Engineer: A phenylalanine juts from a helix of our target, a DUF7793 domain-containing protein from Brumimicrobium. Facing it is a 68-residue, three-helix minibinder.

The target sequence: MKVIVKKSLGYADVTIYDNDIFHTHVLSAKPLTLEQAKEITNFRMTNMKGRKALMLSTGEDRYIIPTQEALDYIQSTNRAATVKGDAFVIKSLSQRLFIKTVNNLRKMQTPVSFFASNQKAIDWLLRIKS

The starting binder: SEKKKALEEISKAAEKAFETEQRAQRDPKLTEEQKDKAHKKFVKEMSEFDKKLEKKGITFEEVKKFLQ

Modelled complex:
Amino acid sequence: MKVIVKKSLGYADVTIYDNDIFHTHVLSAKPLTLEQAKEITNFRMTNMKGRKALMLSTGEDRYIIPTQEALDYIQSTNRAATVKGDAFVIKSLSQRLFIKTVNNLRKMQTPVSFFASNQKAIDWLLRIKS
Amino acid sequence: SEKKKALEEISKAAEKAFETEQRAQRDPKLTEEQKDKAHKKFVKEMSEFDKKLEKKGITFEEVKKFLQ
Repeated sequence: MKVIVKKSLGYADVTIYDNDIFHTHVLSAKPLTLEQAKEITNFRMTNMKGRKALMLSTGEDRYIIPTQEALDYIQSTNRAATVKGDAFVIKSLSQRLFIKTVNNLRKMQTPVSFFASNQKAIDWLLRIKS
Repeated sequence: SEKKKALEEISKAAEKAFETEQRAQRDPKLTEEQKDKAHKKFVKEMSEFDKKLEKKGITFEEVKKFLQ
């Protein structure tokens, strides 16, 4: 897949690919804030021009979890209208277990799946693209 | 089973560790240094949980099944 646009936000790198994958790679060791989630969303909406995104979420720190306000923001119906699905790459067993507070992620209006590898996440997103 | 008990215990402990971390990050009375220290403590706790799970041979697929 080929890069269409990429931006460094400092706390994360965001990349849009020609197959509608929107990749957020979190660099910060701190939980993602509401303001950061809004900034990422604004970039996505501006640059995807009405196309629905296949969301790929990864991180340098294997224990990064958004703040509760950021989680509430990404669960909105308005976001769901612009997203086909969310793939989260989580390499930590304990973080995967913690995702049990996923009752909050269960409120997501989009298909959600978790993977230990980027390639498996990408494969899943491309299957749901159609 | 022994794996299931470990998964249950560590799941509860991880949830508590996260809630503690979130409370610290949202506290306007804490300095950035205090918030950084709270995050480092959270990372250390989660790393220890990972070590315990790995020692018991627990796999990603077993975690996925437990969460269903």

Analyst: That is target F98, which shares its helix with L93, S94, Q95, R96 and L97. Target Y63, I65, P66 and T67 lie on a loop alongside. All structures and outcomes here are computed: a model's assessment of the interface decides each trial, and nothing is measured.

Engineer: The starting design is the incumbent. What about F42→A + E54→V + F60→L? On helix 2, F42 rests on target I65 and E54 grazes L93. On helix 3, F60 lies against target K91, S92, L93, R96 and A116.

Analyst: Predicted affinity falls sharply, and the binder has no reliable placement. Shrinking both aromatic residues probably leaves gaps, though the substitutions cannot be judged separately.

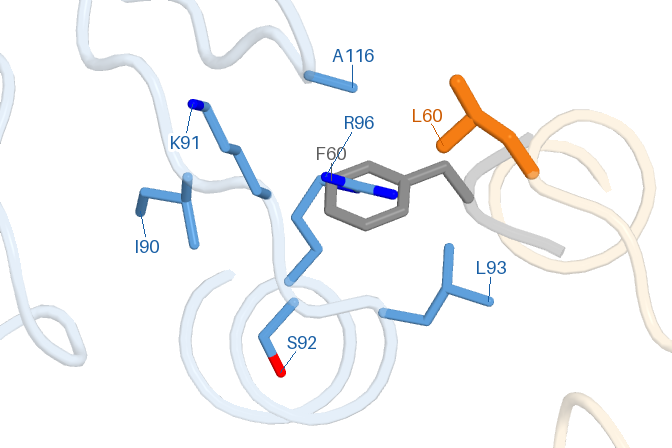
F60→L near target K91, S92, L93, R96 and A116, with the old side chain gray, the new one orange and target residues blue. Throughout, dashed lines are the polar contacts of just the one model drawn; the text counts only contacts that most of the models share.

Engineer: And M46→G + F49→D, on helix 2? M46 nestles among target Y63, S94, Q95 and F98, and F49 touches S94.

Analyst: Again predicted affinity falls steeply, with no dependable complex. Glycine removes packing and tends to weaken helices, while aspartate puts charge where a ring was. Either could be responsible.

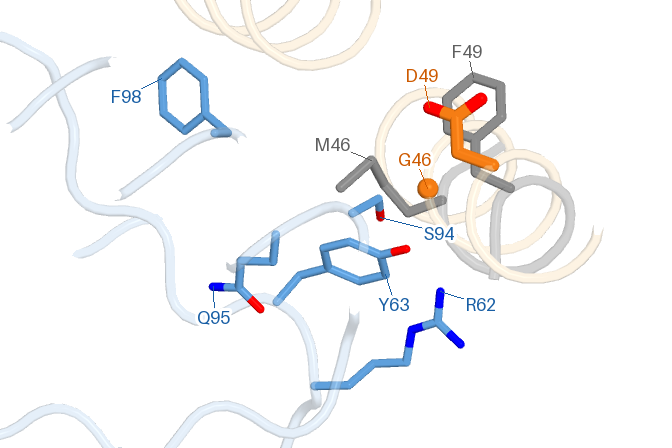
M46→G + F49→D with target Y63, S94, Q95 and F98.

Engineer: Take S11→D + M46→Q. S11, on helix 1, brushes target L97, and M46 occupies that same niche.

Analyst: There is a large fall in predicted affinity, and the arrangement is uncertain. Glutamine roughly matches methionine in length, so its polarity may be the problem, or else the new charge beside target L97.

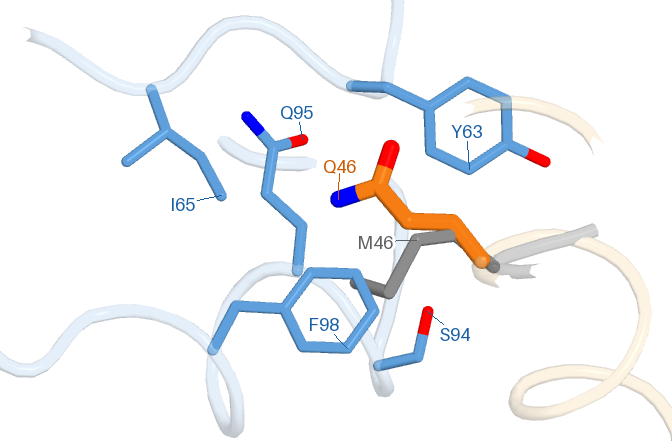
M46→Q with target Y63, I65, S94, Q95 and F98.

Engineer: What does Q25→E do alone? Q25, on helix 1, leans on target P31.

Analyst: Predicted affinity falls, and the model cannot place the binder with confidence. A charge beside proline may be unrewarded in this setting, but no contacts are available to confirm that.

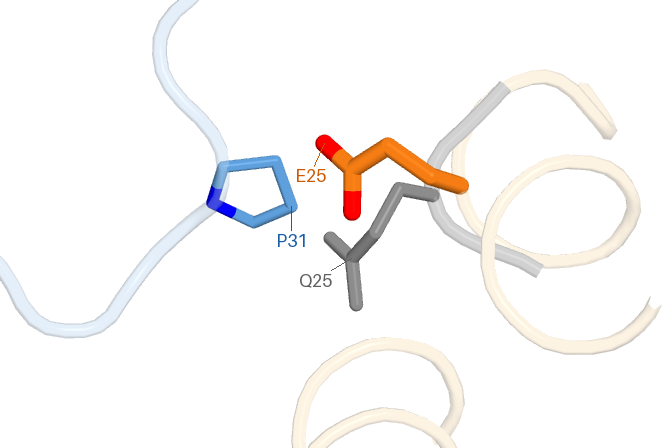
Q25→E beside target P31.

Engineer: Next is Q22→R + F60→Y. Q22, on helix 1, touches target T67 and hydrogen-bonds to the backbone of P66 and Q68. F60 covers the patch around target L93, R96 and A116.

Analyst: Predicted affinity rises, making this the incumbent. Y60 keeps much of that packing, adds target F115 and hydrogen-bonds to the I90 backbone, whereas R22 only skims target Q68. A ring that also reaches a backbone partner is a plausible explanation, but neither substitution is isolated.

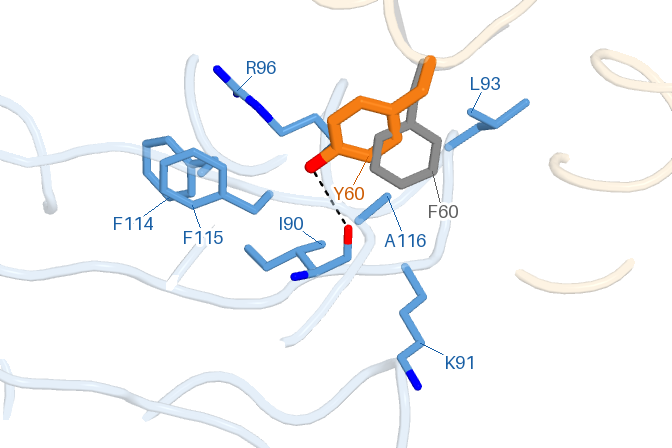
F60→Y with target I90, L93, R96, F115 and A116.

Engineer: Then R22→D + L67→G? R22 has that light contact with target Q68. Binder L67, on helix 3, lies across target R96, L97 and K100, with a backbone hydrogen bond to K100.

Analyst: Predicted affinity falls a long way. D22 hardly reaches target T67 and Q68, and G67 only brushes N104. Losing leucine's nonpolar cover likely matters, although the charge reversal may contribute.

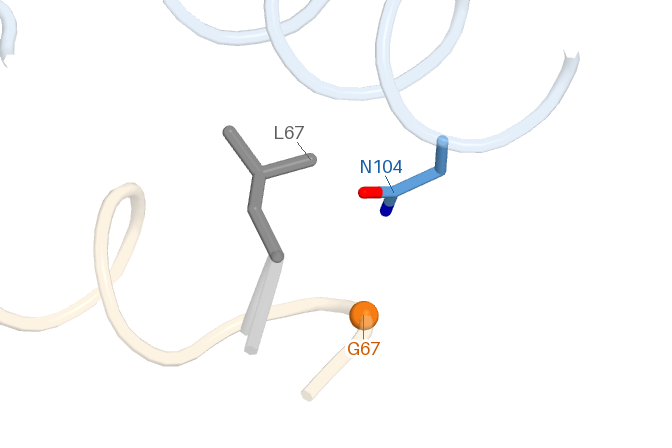
L67→G near target N104, with the old binder laid onto the new pose.

Engineer: Consider D50→Y + F66→Y. D50, on helix 2, hydrogen-bonds to target Y63, S92 and S94, and to the backbone of L93 and S94. Binder F66, on helix 3, rests on target L97.

Analyst: The fall in predicted affinity is large, and no trustworthy structure emerges. A small carboxylate suits that cluster of hydroxyls and backbone groups, and tyrosine probably cannot replace it. The hydroxyl added near target L97 could also cost something.

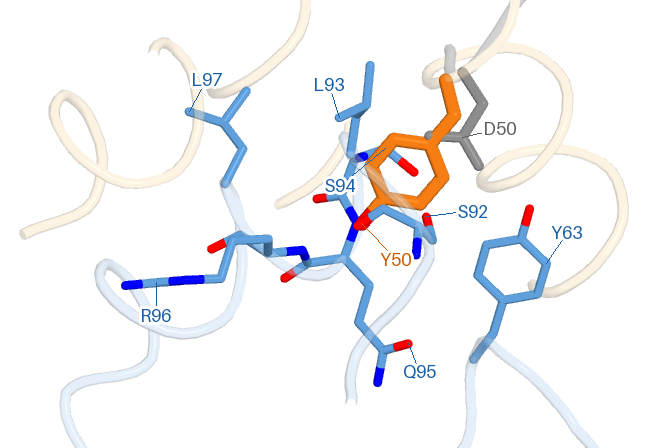
D50→Y with target Y63, S92, L93 and S94, the variant laid onto the earlier design's pose.

Engineer: How about S11→V + E15→D + V63→T? S11 now sits against target L97, E15 on helix 1 grazes F98 and T101, and binder V63 on helix 3 contacts target L93, R96 and L97.

Analyst: Predicted affinity falls heavily, leaving the binding mode unresolved. Threonine brings a hydroxyl among leucines, and all three newcomers favor helices less than the residues they replace or are poor helix formers anyway. The cause could be shared.

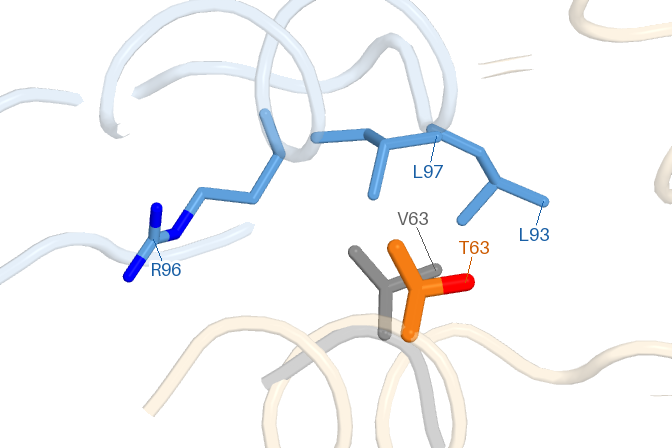
V63→T with target L93, R96 and L97, the variant laid onto the earlier design's pose.

Engineer: Now Y60→R + L67→F. Y60 bonds to the target I90 backbone and packs against L93, R96, F115 and A116. Binder L67 still spans target R96, L97 and K100.

Analyst: This brings a steep fall in predicted affinity, without a credible placement. Arginine might be repelled by target R96, and phenylalanine might fit the leucine's space poorly.

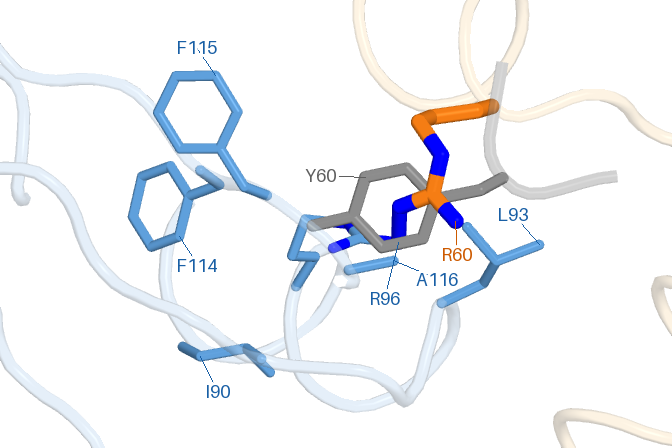
Y60→R with target I90, L93, R96, F115 and A116.

Engineer: And L67→F + Q68→M? Binder L67 has the same partners, while binder Q68, at the chain's end, has no lasting target contact.

Analyst: Predicted affinity falls sharply, and the complex is again poorly defined. Since the terminal residue starts out uninvolved, suspicion rests on the ring at binder position 67, though it is never tested alone.

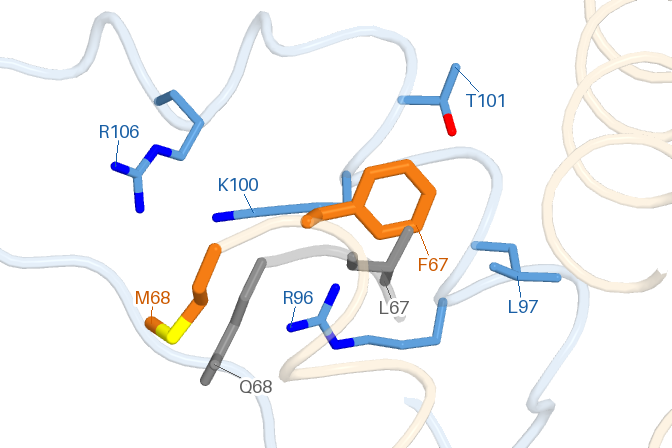
L67→F + Q68→M with target R96, L97, K100 and T101.

Engineer: What of E15→T + Q25→E + K37→E? E15 grazes target F98 and T101, Q25 now just brushes P31, and K37 on helix 2 has no regular partner.

Analyst: Predicted affinity rises, and this becomes the incumbent. T15 hydrogen-bonds to target T101. E25 meets target T67 and bonds to the Q68 backbone, while E37 stays out of contact. Binder R22 also engages target P66, T67 and Q68. A better grip on that stretch may help. Q25→E alone lowered predicted affinity in the starting design, so its effect may depend on its neighbors, or the gain may come from the other substitutions.

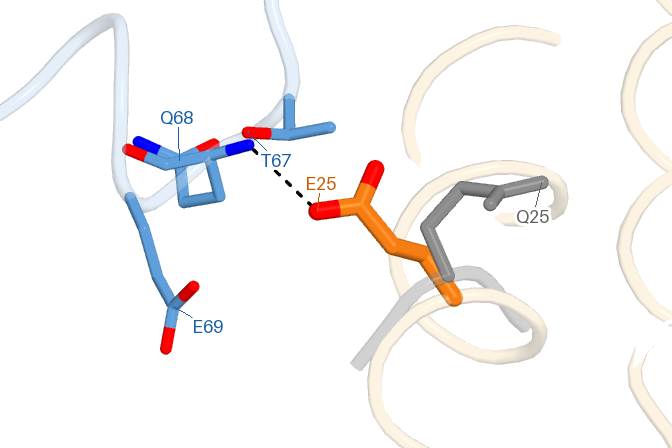
Q25→E with target T67, Q68 and E69, the old binder laid onto the new pose.

Engineer: Suppose we take F49→W + Y60→F. F49 only skims target S94 here, and Y60 has its bond to I90 and its packing around L93 and R96.

Analyst: Predicted affinity holds about level, and the incumbent stays. W49 presses on target S94. F60 keeps target L93, R96 and A116 but lacks the I90 bond and F115 contact. Either the substitutions offset each other or the hydroxyl matters less than the ring.

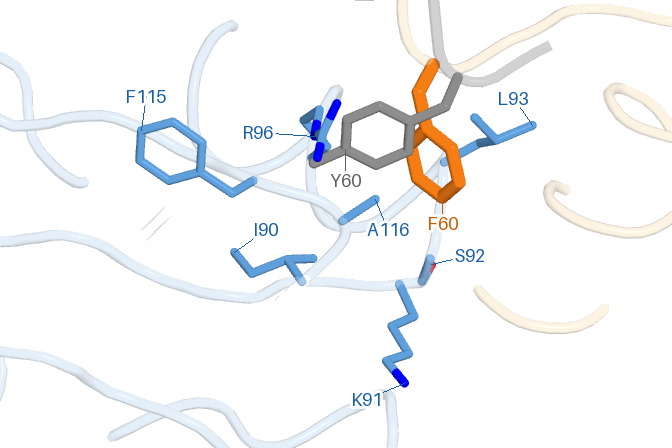
Y60→F with target I90, L93, R96, F115 and A116.

Engineer: What about F42→Y on its own? F42 currently packs against target I65 and F98.

Analyst: Predicted affinity rises, giving a new incumbent. Y42 retains that packing and hydrogen-bonds to target Q95. With just one substitution, the added hydroxyl is the likely reason: it finds a polar partner while the ring still covers nonpolar surface.

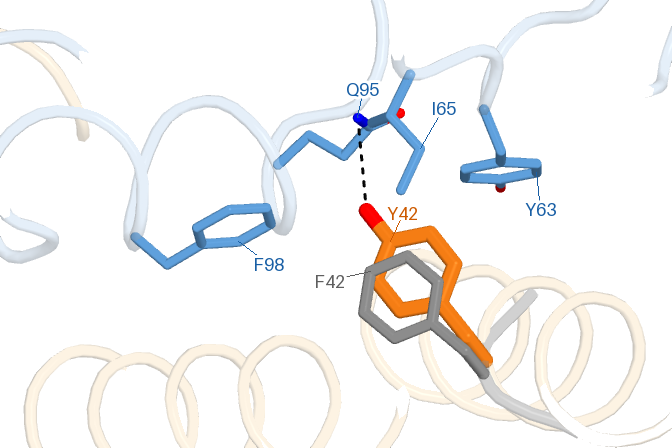
F42→Y with target I65, Q95 and F98.

Engineer: Next, R22→Q + D36→I. R22 bonds to the target P66 backbone and lies along T67 and Q68. D36, on helix 2, forms a salt bridge with target K30.

Analyst: Predicted affinity falls. Q22 makes only glancing contacts, I36 finds no partner, and binder E25 loses its hold on target T67 and Q68. Binder E32 picks up a salt bridge to target K30, so the loosening near T67 may be the greater loss.

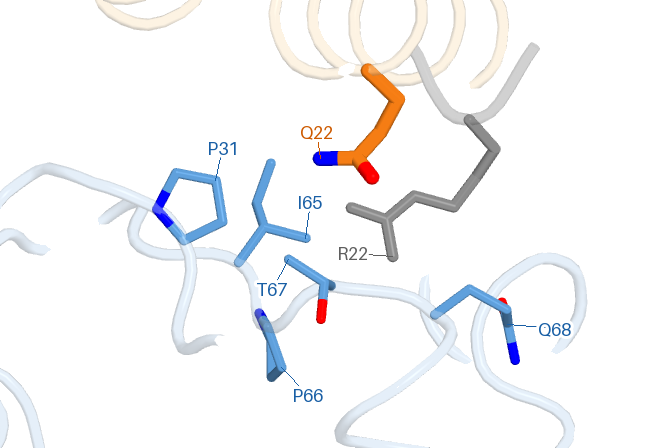
R22→Q with target P31, I65, P66, T67 and Q68.

Engineer: And A14→L? A14, on helix 1, sits against target F98.

Analyst: Here predicted affinity falls. L14 reaches target L97, F98 and T101, but binder I10 and S11 lose their packing on L97. The larger side chain seems to wedge the helices apart where alanine allows a close approach.

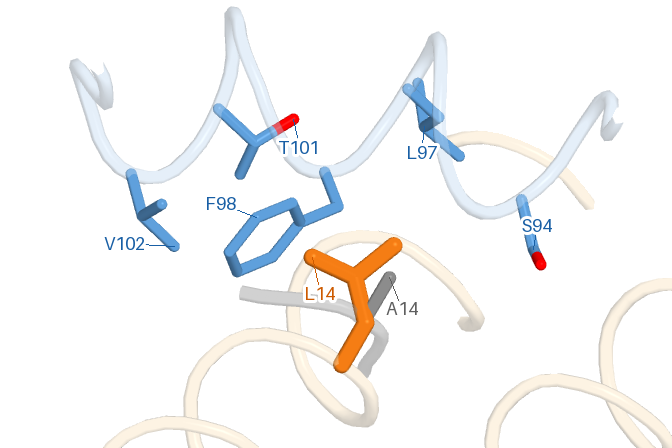
A14→L with target L97, F98 and T101.

Engineer: Take M46→F + S47→K, on helix 2. M46 fills the space among target Y63, S94, Q95 and F98, with a backbone hydrogen bond to S94. S47 touches target Y63.

Analyst: Predicted affinity rises, and the pair joins the incumbent. F46 and K47 keep the same partners, so the contacts alone do not explain it. A rigid ring may fill that partly aromatic pocket better, or lysine's long chain may cover target Y63 more fully.

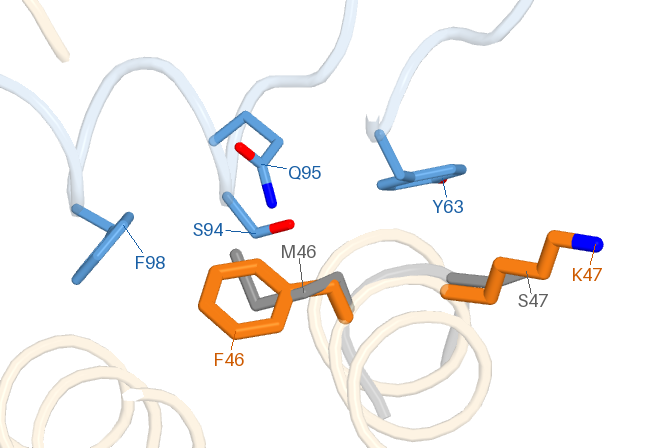
M46→F + S47→K with target Y63, S94, Q95 and F98.

Engineer: How does F18→V fare? F18, on helix 1, bridges target I65, F98 and V102.

Analyst: Predicted affinity falls. V18 retains only target F98, and binder R22 slips off target T67. Valine appears too short to span this hydrophobic patch.

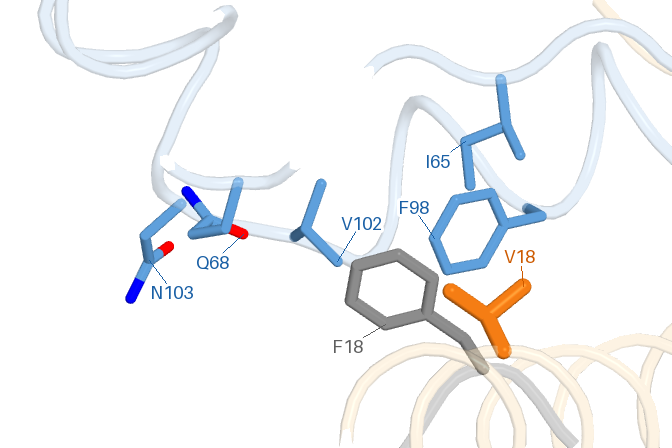
F18→V with target I65, F98 and V102.

Engineer: And E25→D + F46→Y? E25 touches target T67 and bonds to the Q68 backbone. F46 sits among target Y63, S94, Q95 and F98.

Analyst: Predicted affinity falls sharply, although both new residues keep those contacts. The structure offers no clear cause. A hydroxyl buried without a partner, or strain from the shorter acid, is possible.

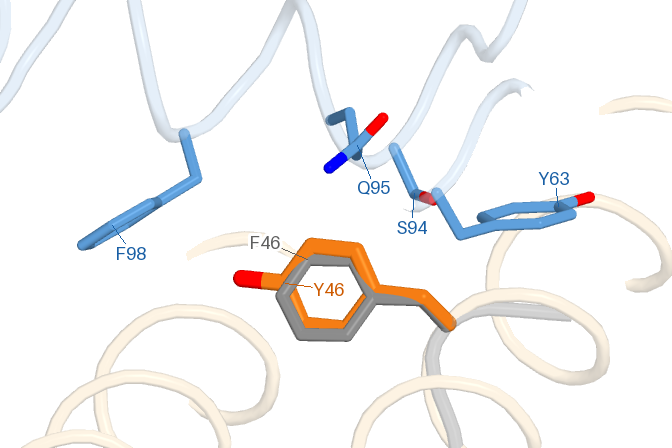
F46→Y with target Y63, S94, Q95 and F98.

Engineer: Which design comes out best overall?

Analyst: The one carrying E15→T + Q22→R + Q25→E + K37→E + F42→Y + M46→F + S47→K + F60→Y. Its predicted affinity is far above that of the start, and its interface is modelled with confidence.

Its sequence: SEKKKALEEISKAATKAFETERRAERDPKLTEEQKDEAHKKYVKEFKEFDKKLEKKGITYEEVKKFLQ

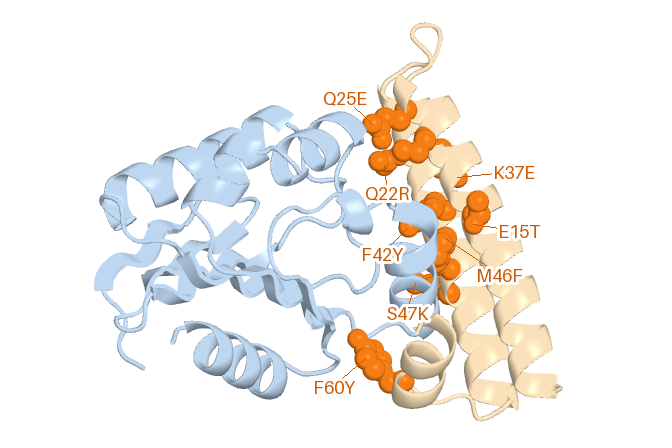
The final complex, with the target pale blue, the binder pale orange and side chains that differ from the start as orange spheres.

Engineer: So what does this target want from a binder?

Analyst: The predictions favor closely fitted nonpolar cover over target L93, L97, F98 and I65. On the binder, that means a small residue at 14, a large ring at 18, phenylalanine at 46, an aromatic residue at 60, and valine and leucine at 63 and 67. They also favor well-placed polar groups: binder Y42 toward target Q95, D50 toward target S92, S94 and Y63, and R22 and E25 along target P66 to Q68.

The clearest things to avoid, shown by single substitutions, are bulk at binder position 14 and a short side chain at 18. Combined substitutions also warn, less certainly, against glycine or polar residues at 46, shrinking the ring at 42, replacing D50, charge at 60, a hydroxyl at 63, and glycine or a ring at 67.